# Designing a minibinder against an AraC-type DNA-binding protein

The target is an AraC-type DNA-binding protein from Balneolaceae.

Target sequence: MSAESLHISESVERLNANLRQVAQVVEWADLMGYQNPKKFSRRFLRHYAVRPCRMLVSVRLQSIYKLLKAGQYSNFEIARRHSLPDEKALNKFVNYHLGCCPSKLEAMNEDRFEEKMEKFGSKIR

Starting binder sequence: MRSFRGESAEELRELIERFRRRAARLRRRRMRSSDGRERDRVEFRAMSAILKLLKARQALAELEEQ

All structures and binding effects described here are computer predictions, not laboratory measurements.

## Step 1: R27K + E43G + M47Q

In the starting binder, R27 hydrogen-bonds to the backbone of target R46. Binder E43 forms salt bridges with target R51 and R54, while M47 lies against target V50, R54, M55 and S58.

The predicted effect is strongly negative, and the starting sequence remains the working design. No reliable bound arrangement emerges, so there are no new contacts to inspect. Losing a charged anchor and a hydrophobic side chain together is a plausible cause.

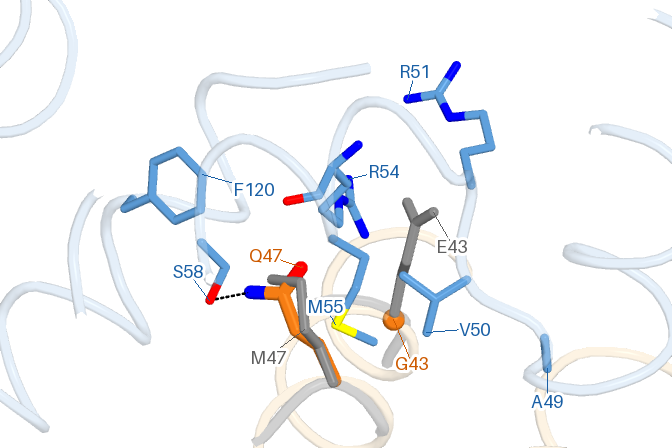
M47Q and E43G near target V50, R51, R54 and M55, with old side chains in gray, new ones in orange and target residues in blue. In every panel, a dashed line is a polar contact in that particular model; the description keeps to bonds found in a majority of the models.

## Step 2: S3R

Binder S3 sits in the N-terminal loop and only grazes target E110.

The modelled interaction gets stronger, and S3R joins the working design. Arginine forms a salt bridge with E110, probably because its long, positive side chain reaches an acidic patch that serine can hardly use.

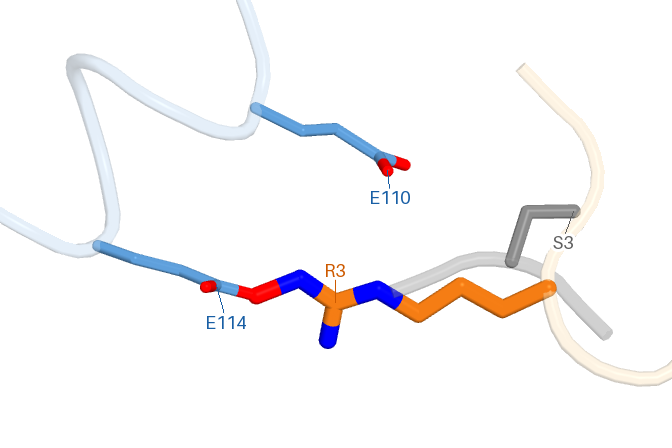
S3R beside target E110 and E114.

## Step 3: R30A + E43R + F44I

Binder R30, in helix 1, brushes target A49. In helix 2, E43 pairs with target R51 and R54 and hydrogen-bonds to the R51 backbone, while F44 rests on target M117, E118 and G121.

This combination is predicted to be very harmful and is discarded. The binder shifts: A30 has no lasting contact, R43 touches only target A49, and I44 meets target G121 and S122. Reversing the charge beside the target's arginines is the likeliest problem, though it is not tested alone.

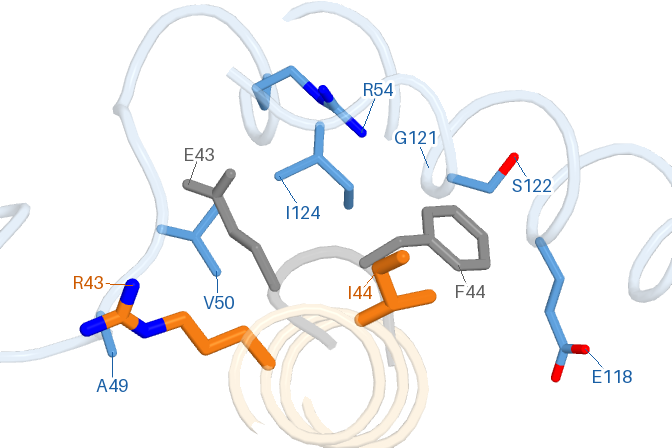
F44I and E43R with target A49, V50, R54, G121 and S122.

## Step 4: F44A + R57K

Binder F44 covers target M117, E118 and G121, whereas R57, farther along helix 2, has no regular partner.

The predicted effect is positive, and both mutations are carried forward. A44 just reaches target E118, and K57 forms a salt bridge with target E13. Binder S48 and I50 also gain packing against target E118 and V12, respectively. The new charge pair may help, or removing the ring may let the helix settle differently.

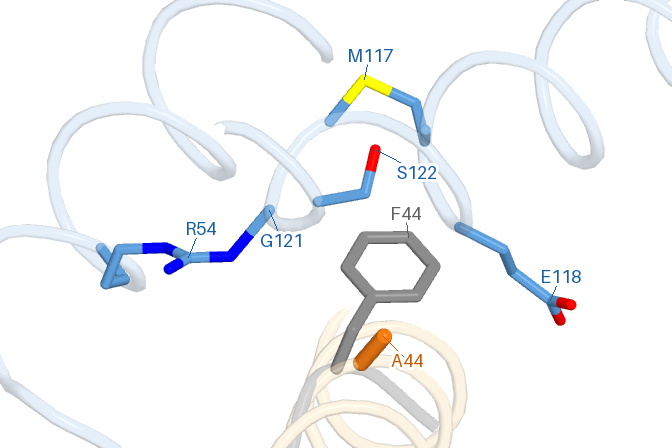
F44A near target M117, E118 and G121.

## Step 5: R3I + D40E

Binder R3 now makes only light contact with target E110. D40, in helix 2, forms a salt bridge with target R51.

The modelled interaction gets weaker, so neither mutation stays. I3 loses touch with the target, while E40 pairs with both target R51 and R54. Given step 2, removing the loop's positive charge may cost more than the added salt bridge returns.

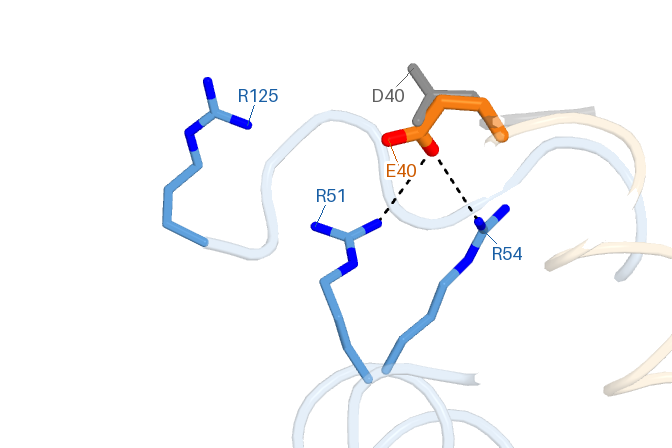
D40E beside target R51, R54 and R125.

## Step 6: R2N + S48I + A61K

Neither binder R2 nor A61 contacts the target consistently. S48, in helix 2, hydrogen-bonds to target E118.

Together these mutations are predicted to be helpful, and all enter the working design. N2 and K61 remain unengaged, but I48 nestles against target E114, M117 and E118, and binder K52 gains a salt bridge with E114. Isoleucine is the probable contributor, since methionine and the carbon stems of glutamates offer a nonpolar surface.

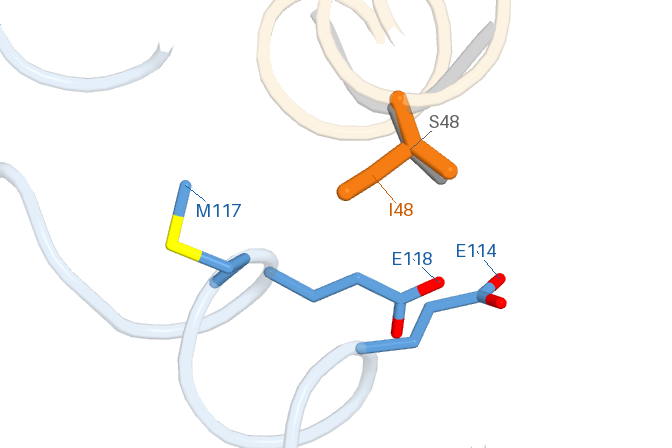
S48I with target E114, M117 and E118.

## Step 7: K52R

Binder K52, a helical turn beyond I48, forms a salt bridge with target E114.

The swap is predicted to be harmless but brings no gain, so lysine stays. Arginine makes the same salt bridge, suggesting that either positive side chain serves here.

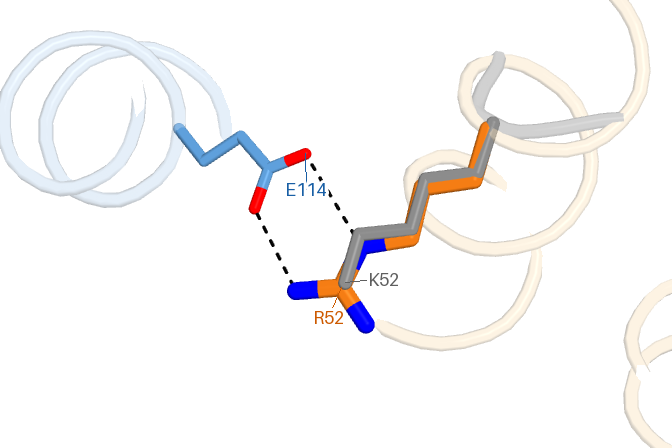
K52R next to target E114.

## Step 8: G6R + R27A + K55L

Binder G6 is a loop residue without a steady partner. R27 hydrogen-bonds to the backbone of target R46 and H47, and K55 pairs with target E110.

The modelled interaction gets stronger, and this variant becomes the working design. R6 finds no partner, A27 skims target H47, Y48 and A49, and L55 leans on target Q62. Binder M31 now reaches target A49, and E43 regains packing against target R54. Closer packing may outweigh the lost polar contacts, although no single mutation can be credited.

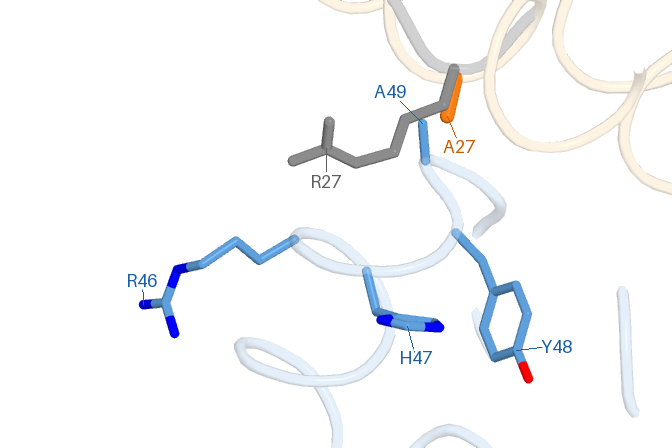
R27A near target R46, H47, Y48 and A49.

## Step 9: M47D + L51H

These binder residues lie at the center of the interface. M47 touches target R54, M55, S58 and F120, and L51 touches target M55, S58, V59 and Q62.

The predicted effect is negative, and the pair is dropped. D47 gains a salt bridge with target R54 and a hydrogen bond to S58, but loses F120. H51 hydrogen-bonds to target Q62 and leaves M55 and V59. The polar bonds probably fail to repay the lost hydrophobic packing and the cost of shedding water.

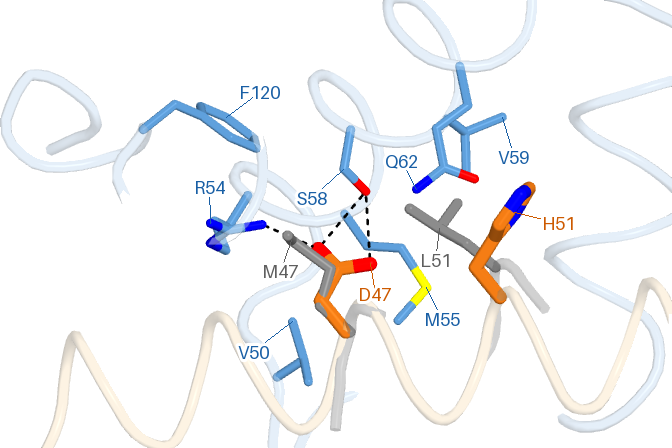
M47D and L51H among target R54, M55, S58, V59, Q62 and F120.

## Step 10: M31N

Binder M31, in helix 1, rests against target R46 and A49.

The modelled interaction is essentially unchanged, and methionine is retained. The shorter asparagine only brushes the same residues, so this packing seems to contribute little.

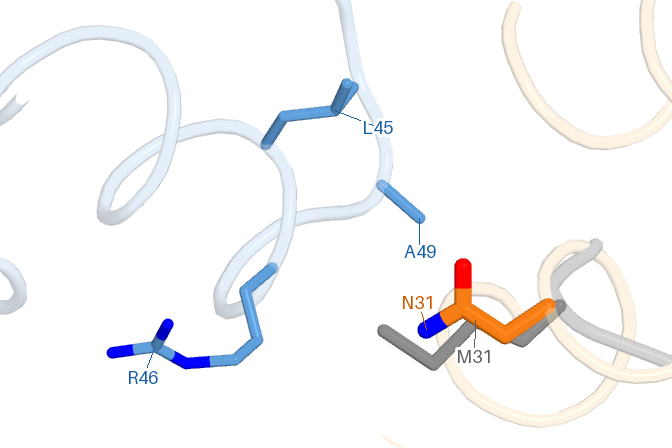
M31N beside target L45, R46 and A49.

## Step 11: D40A + K52A + L54F

Binder D40 now only grazes target R54, K52 pairs with target E114, and L54 lies against target V12, E13 and N16.

This set is predicted to be harmful and is not adopted. A40 touches target S122, A52 has no partner, and F54 keeps leucine's neighbors. Binder E43 also loses its salt bridge with target R54. The missing charge pairs could explain the decline, but a poor fit of the larger ring cannot be excluded.

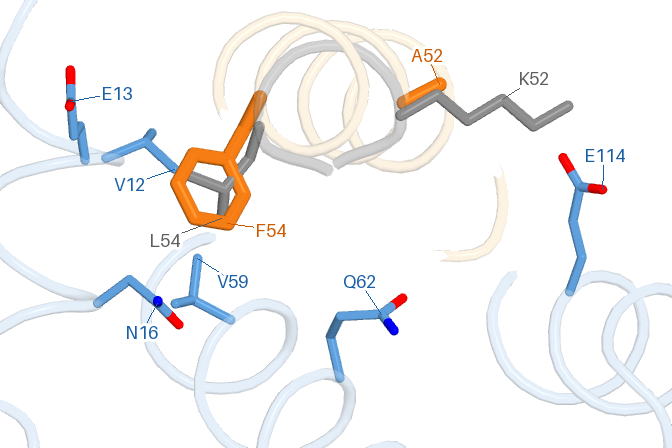
L54F and K52A with target V12, E13, N16 and E114.

## Step 12: R30I + K52R

Binder R30 contacts target A49 and sits near the similarly charged target R51. K52 pairs with target E114.

The predicted effect is neutral, leaving the working design as it is. I30 still touches A49, and R52 keeps the salt bridge. Since K52R alone made no real difference, the apparent repulsion at position 30 probably costs little.

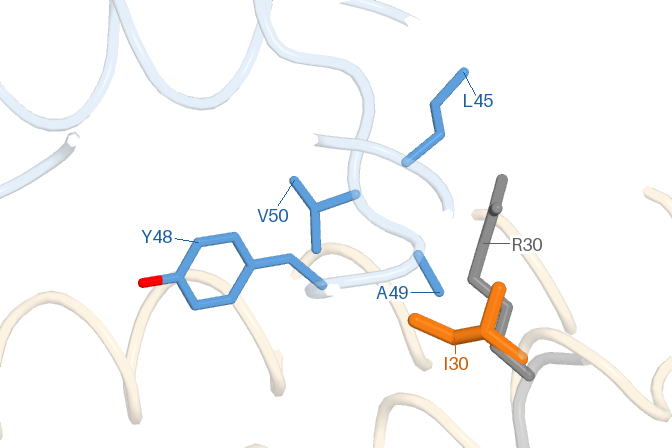
R30I near target L45, Y48, A49 and V50.

## Step 13: N2Y + E43A + L54E

Binder N2 lightly touches target K66. E43 holds target R51 and R54, and L54 covers target V12, E13 and N16.

The modelled interaction gets weaker, and the mutations are set aside. Y2 reaches target E110, but A43 merely skims target A49 and V50, with no salt bridges. E54 places a negative charge beside target E13. Either the lost anchor or the new repulsion could account for the result.

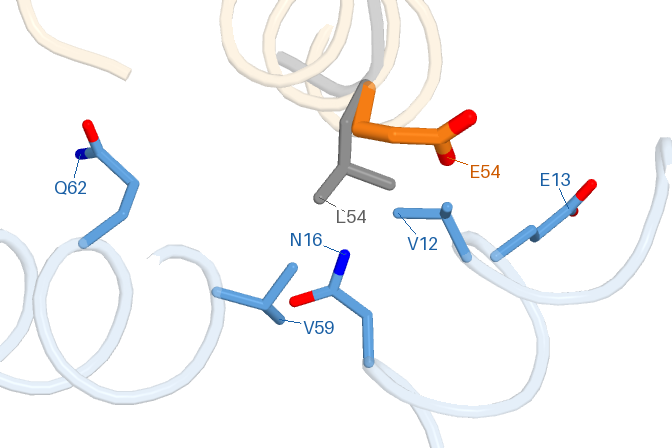
L54E beside target V12, E13 and N16.

## Step 14: R30F + M47I

Binder R30 lies on target A49, near target R51, while M47 contacts target R54, M55, S58 and F120.

The pair is predicted to be harmless, without an advantage, and is not kept. F30 stays on A49, and I47 meets target V50, R54 and M55. Unlike the polar replacements tried earlier, isoleucine keeps position 47 hydrophobic, which may be why it is tolerated.

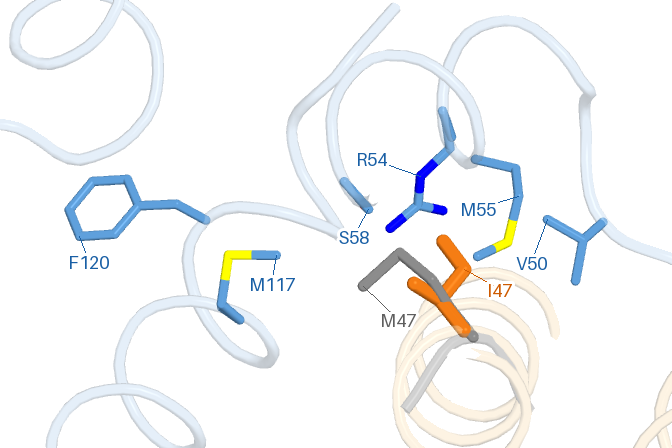
M47I among target V50, R54, M55, S58 and F120.

## Step 15: R30F

Here only binder R30 changes, the residue that touches target A49 close to target R51.

There is no appreciable change in the modelled interaction, so arginine remains. Phenylalanine preserves the A49 contact. Position 30 appears permissive, and this result implies that M47I was also roughly neutral in step 14.

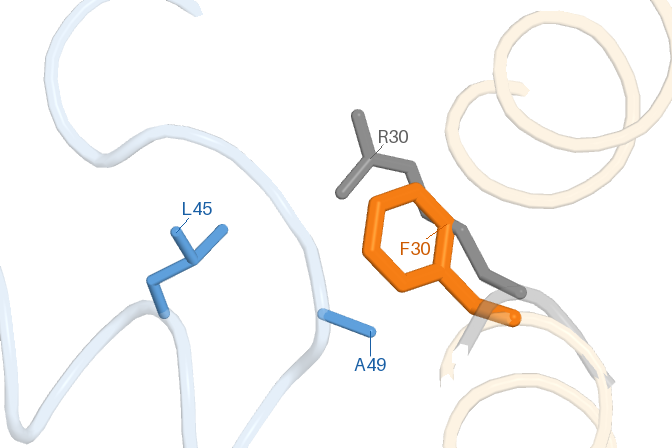
R30F beside target L45 and A49.

## Step 16: R3E + E43D

In the working design, binder R3 touches target E110 and forms a salt bridge with E114. E43 binds target R51 and R54 through charge and the R51 backbone through a hydrogen bond.

The modelled interaction gets much weaker, and both mutations are rejected. E3 still touches E110 but has no salt bridge. D43 only grazes target A49, V50 and R54, losing the hydrogen bond and charge pairs. Aspartate is probably too short despite its matching charge, and placing glutamate beside the acidic patch may add to the damage.

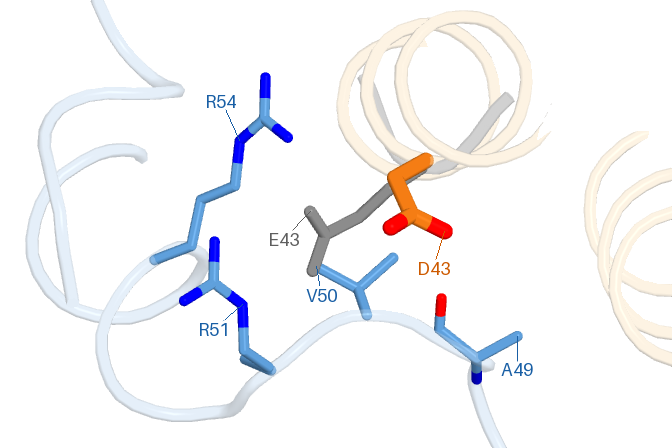
E43D with target A49, V50, R51 and R54.

## Step 17: I48T + L55Y

Binder I48 sits against target E114, M117 and E118, and L55 against target Q62.

The predicted effect is negative, so the working design stands. T48 retains only E114, while Y55 reaches both target Q62 and K66. The smaller, more polar threonine probably gives up useful packing, consistent with step 6, although tyrosine may share the blame.

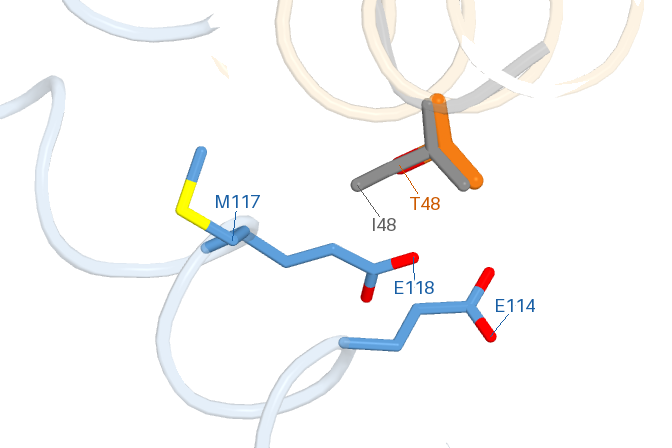
I48T near target E114, M117 and E118.

## Step 18: I48P + L51V

Binder I48 covers target E114, M117 and E118, while L51 spans target M55, S58, V59 and Q62.

These mutations are predicted to be harmful and are not carried forward. P48 makes no sustained contact, and V51 keeps only Q62. Valine probably lacks leucine's reach, and proline, which cannot donate a backbone hydrogen bond, may also distort helix 2.

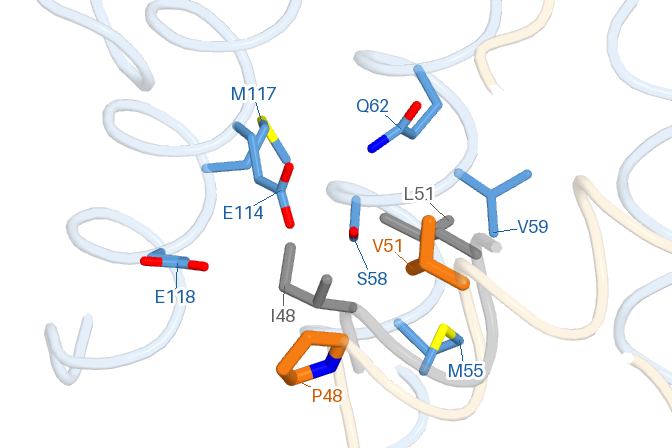
L51V and I48P with target M55, V59, Q62, E114 and M117.

## The final design

The best design overall is the one from step 8, carrying R2N + S3R + G6R + R27A + F44A + S48I + K55L + R57K + A61K. Its modelled interaction is much stronger than that of the starting binder, and its interface is predicted with confidence.

Final binder sequence: MNRFRRESAEELRELIERFRRRAARLARRRMRSSDGRERDRVEARAMIAILKLLLAKQALKELEEQ

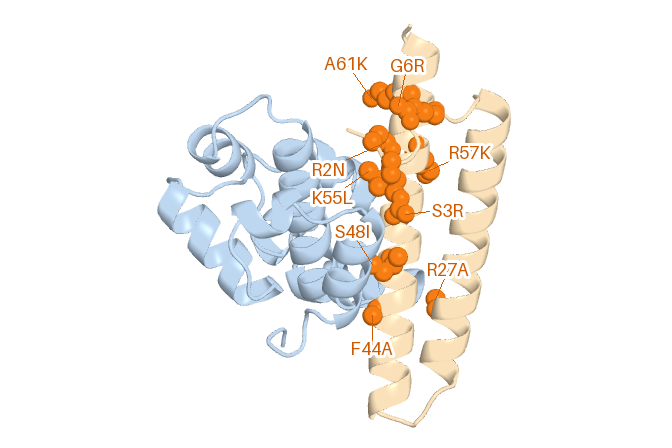
The whole final complex, with the target in pale blue, the binder in pale orange and side chains that differ from the start as orange spheres.

## What this target wants from a binder

The predictions favor an interface carried mainly by binder helix 2. Glutamate at position 43 appears to anchor it, with the charge and length to engage target R51 and R54. Every variant replacing it fares worse, though each also carries other mutations.

Beside that anchor, the predictions favor hydrophobic side chains. Binder position 47 takes methionine or isoleucine against target M55, and leucine at 51 reaches target M55 and V59. Isoleucine at 48 covers target M117, while I50 and L54 meet target V12. A large ring at 44 is unnecessary.

Around the edges, positive binder residues complement the target's glutamates: arginine at 3 near E110 and E114, lysine or arginine at 52 for E114, and lysine at 57 for E13. Helix 1 seems less demanding, tolerating changes at 27, 30 and 31.

The predictions argue against shortening or reversing the charge of binder E43, putting polar residues at 47 and 51, shrinking 48 or 51, introducing proline into helix 2, and placing acids at 3 or 54. New salt bridges or hydrogen bonds alone do not guarantee stronger predicted binding, especially when they replace hydrophobic packing.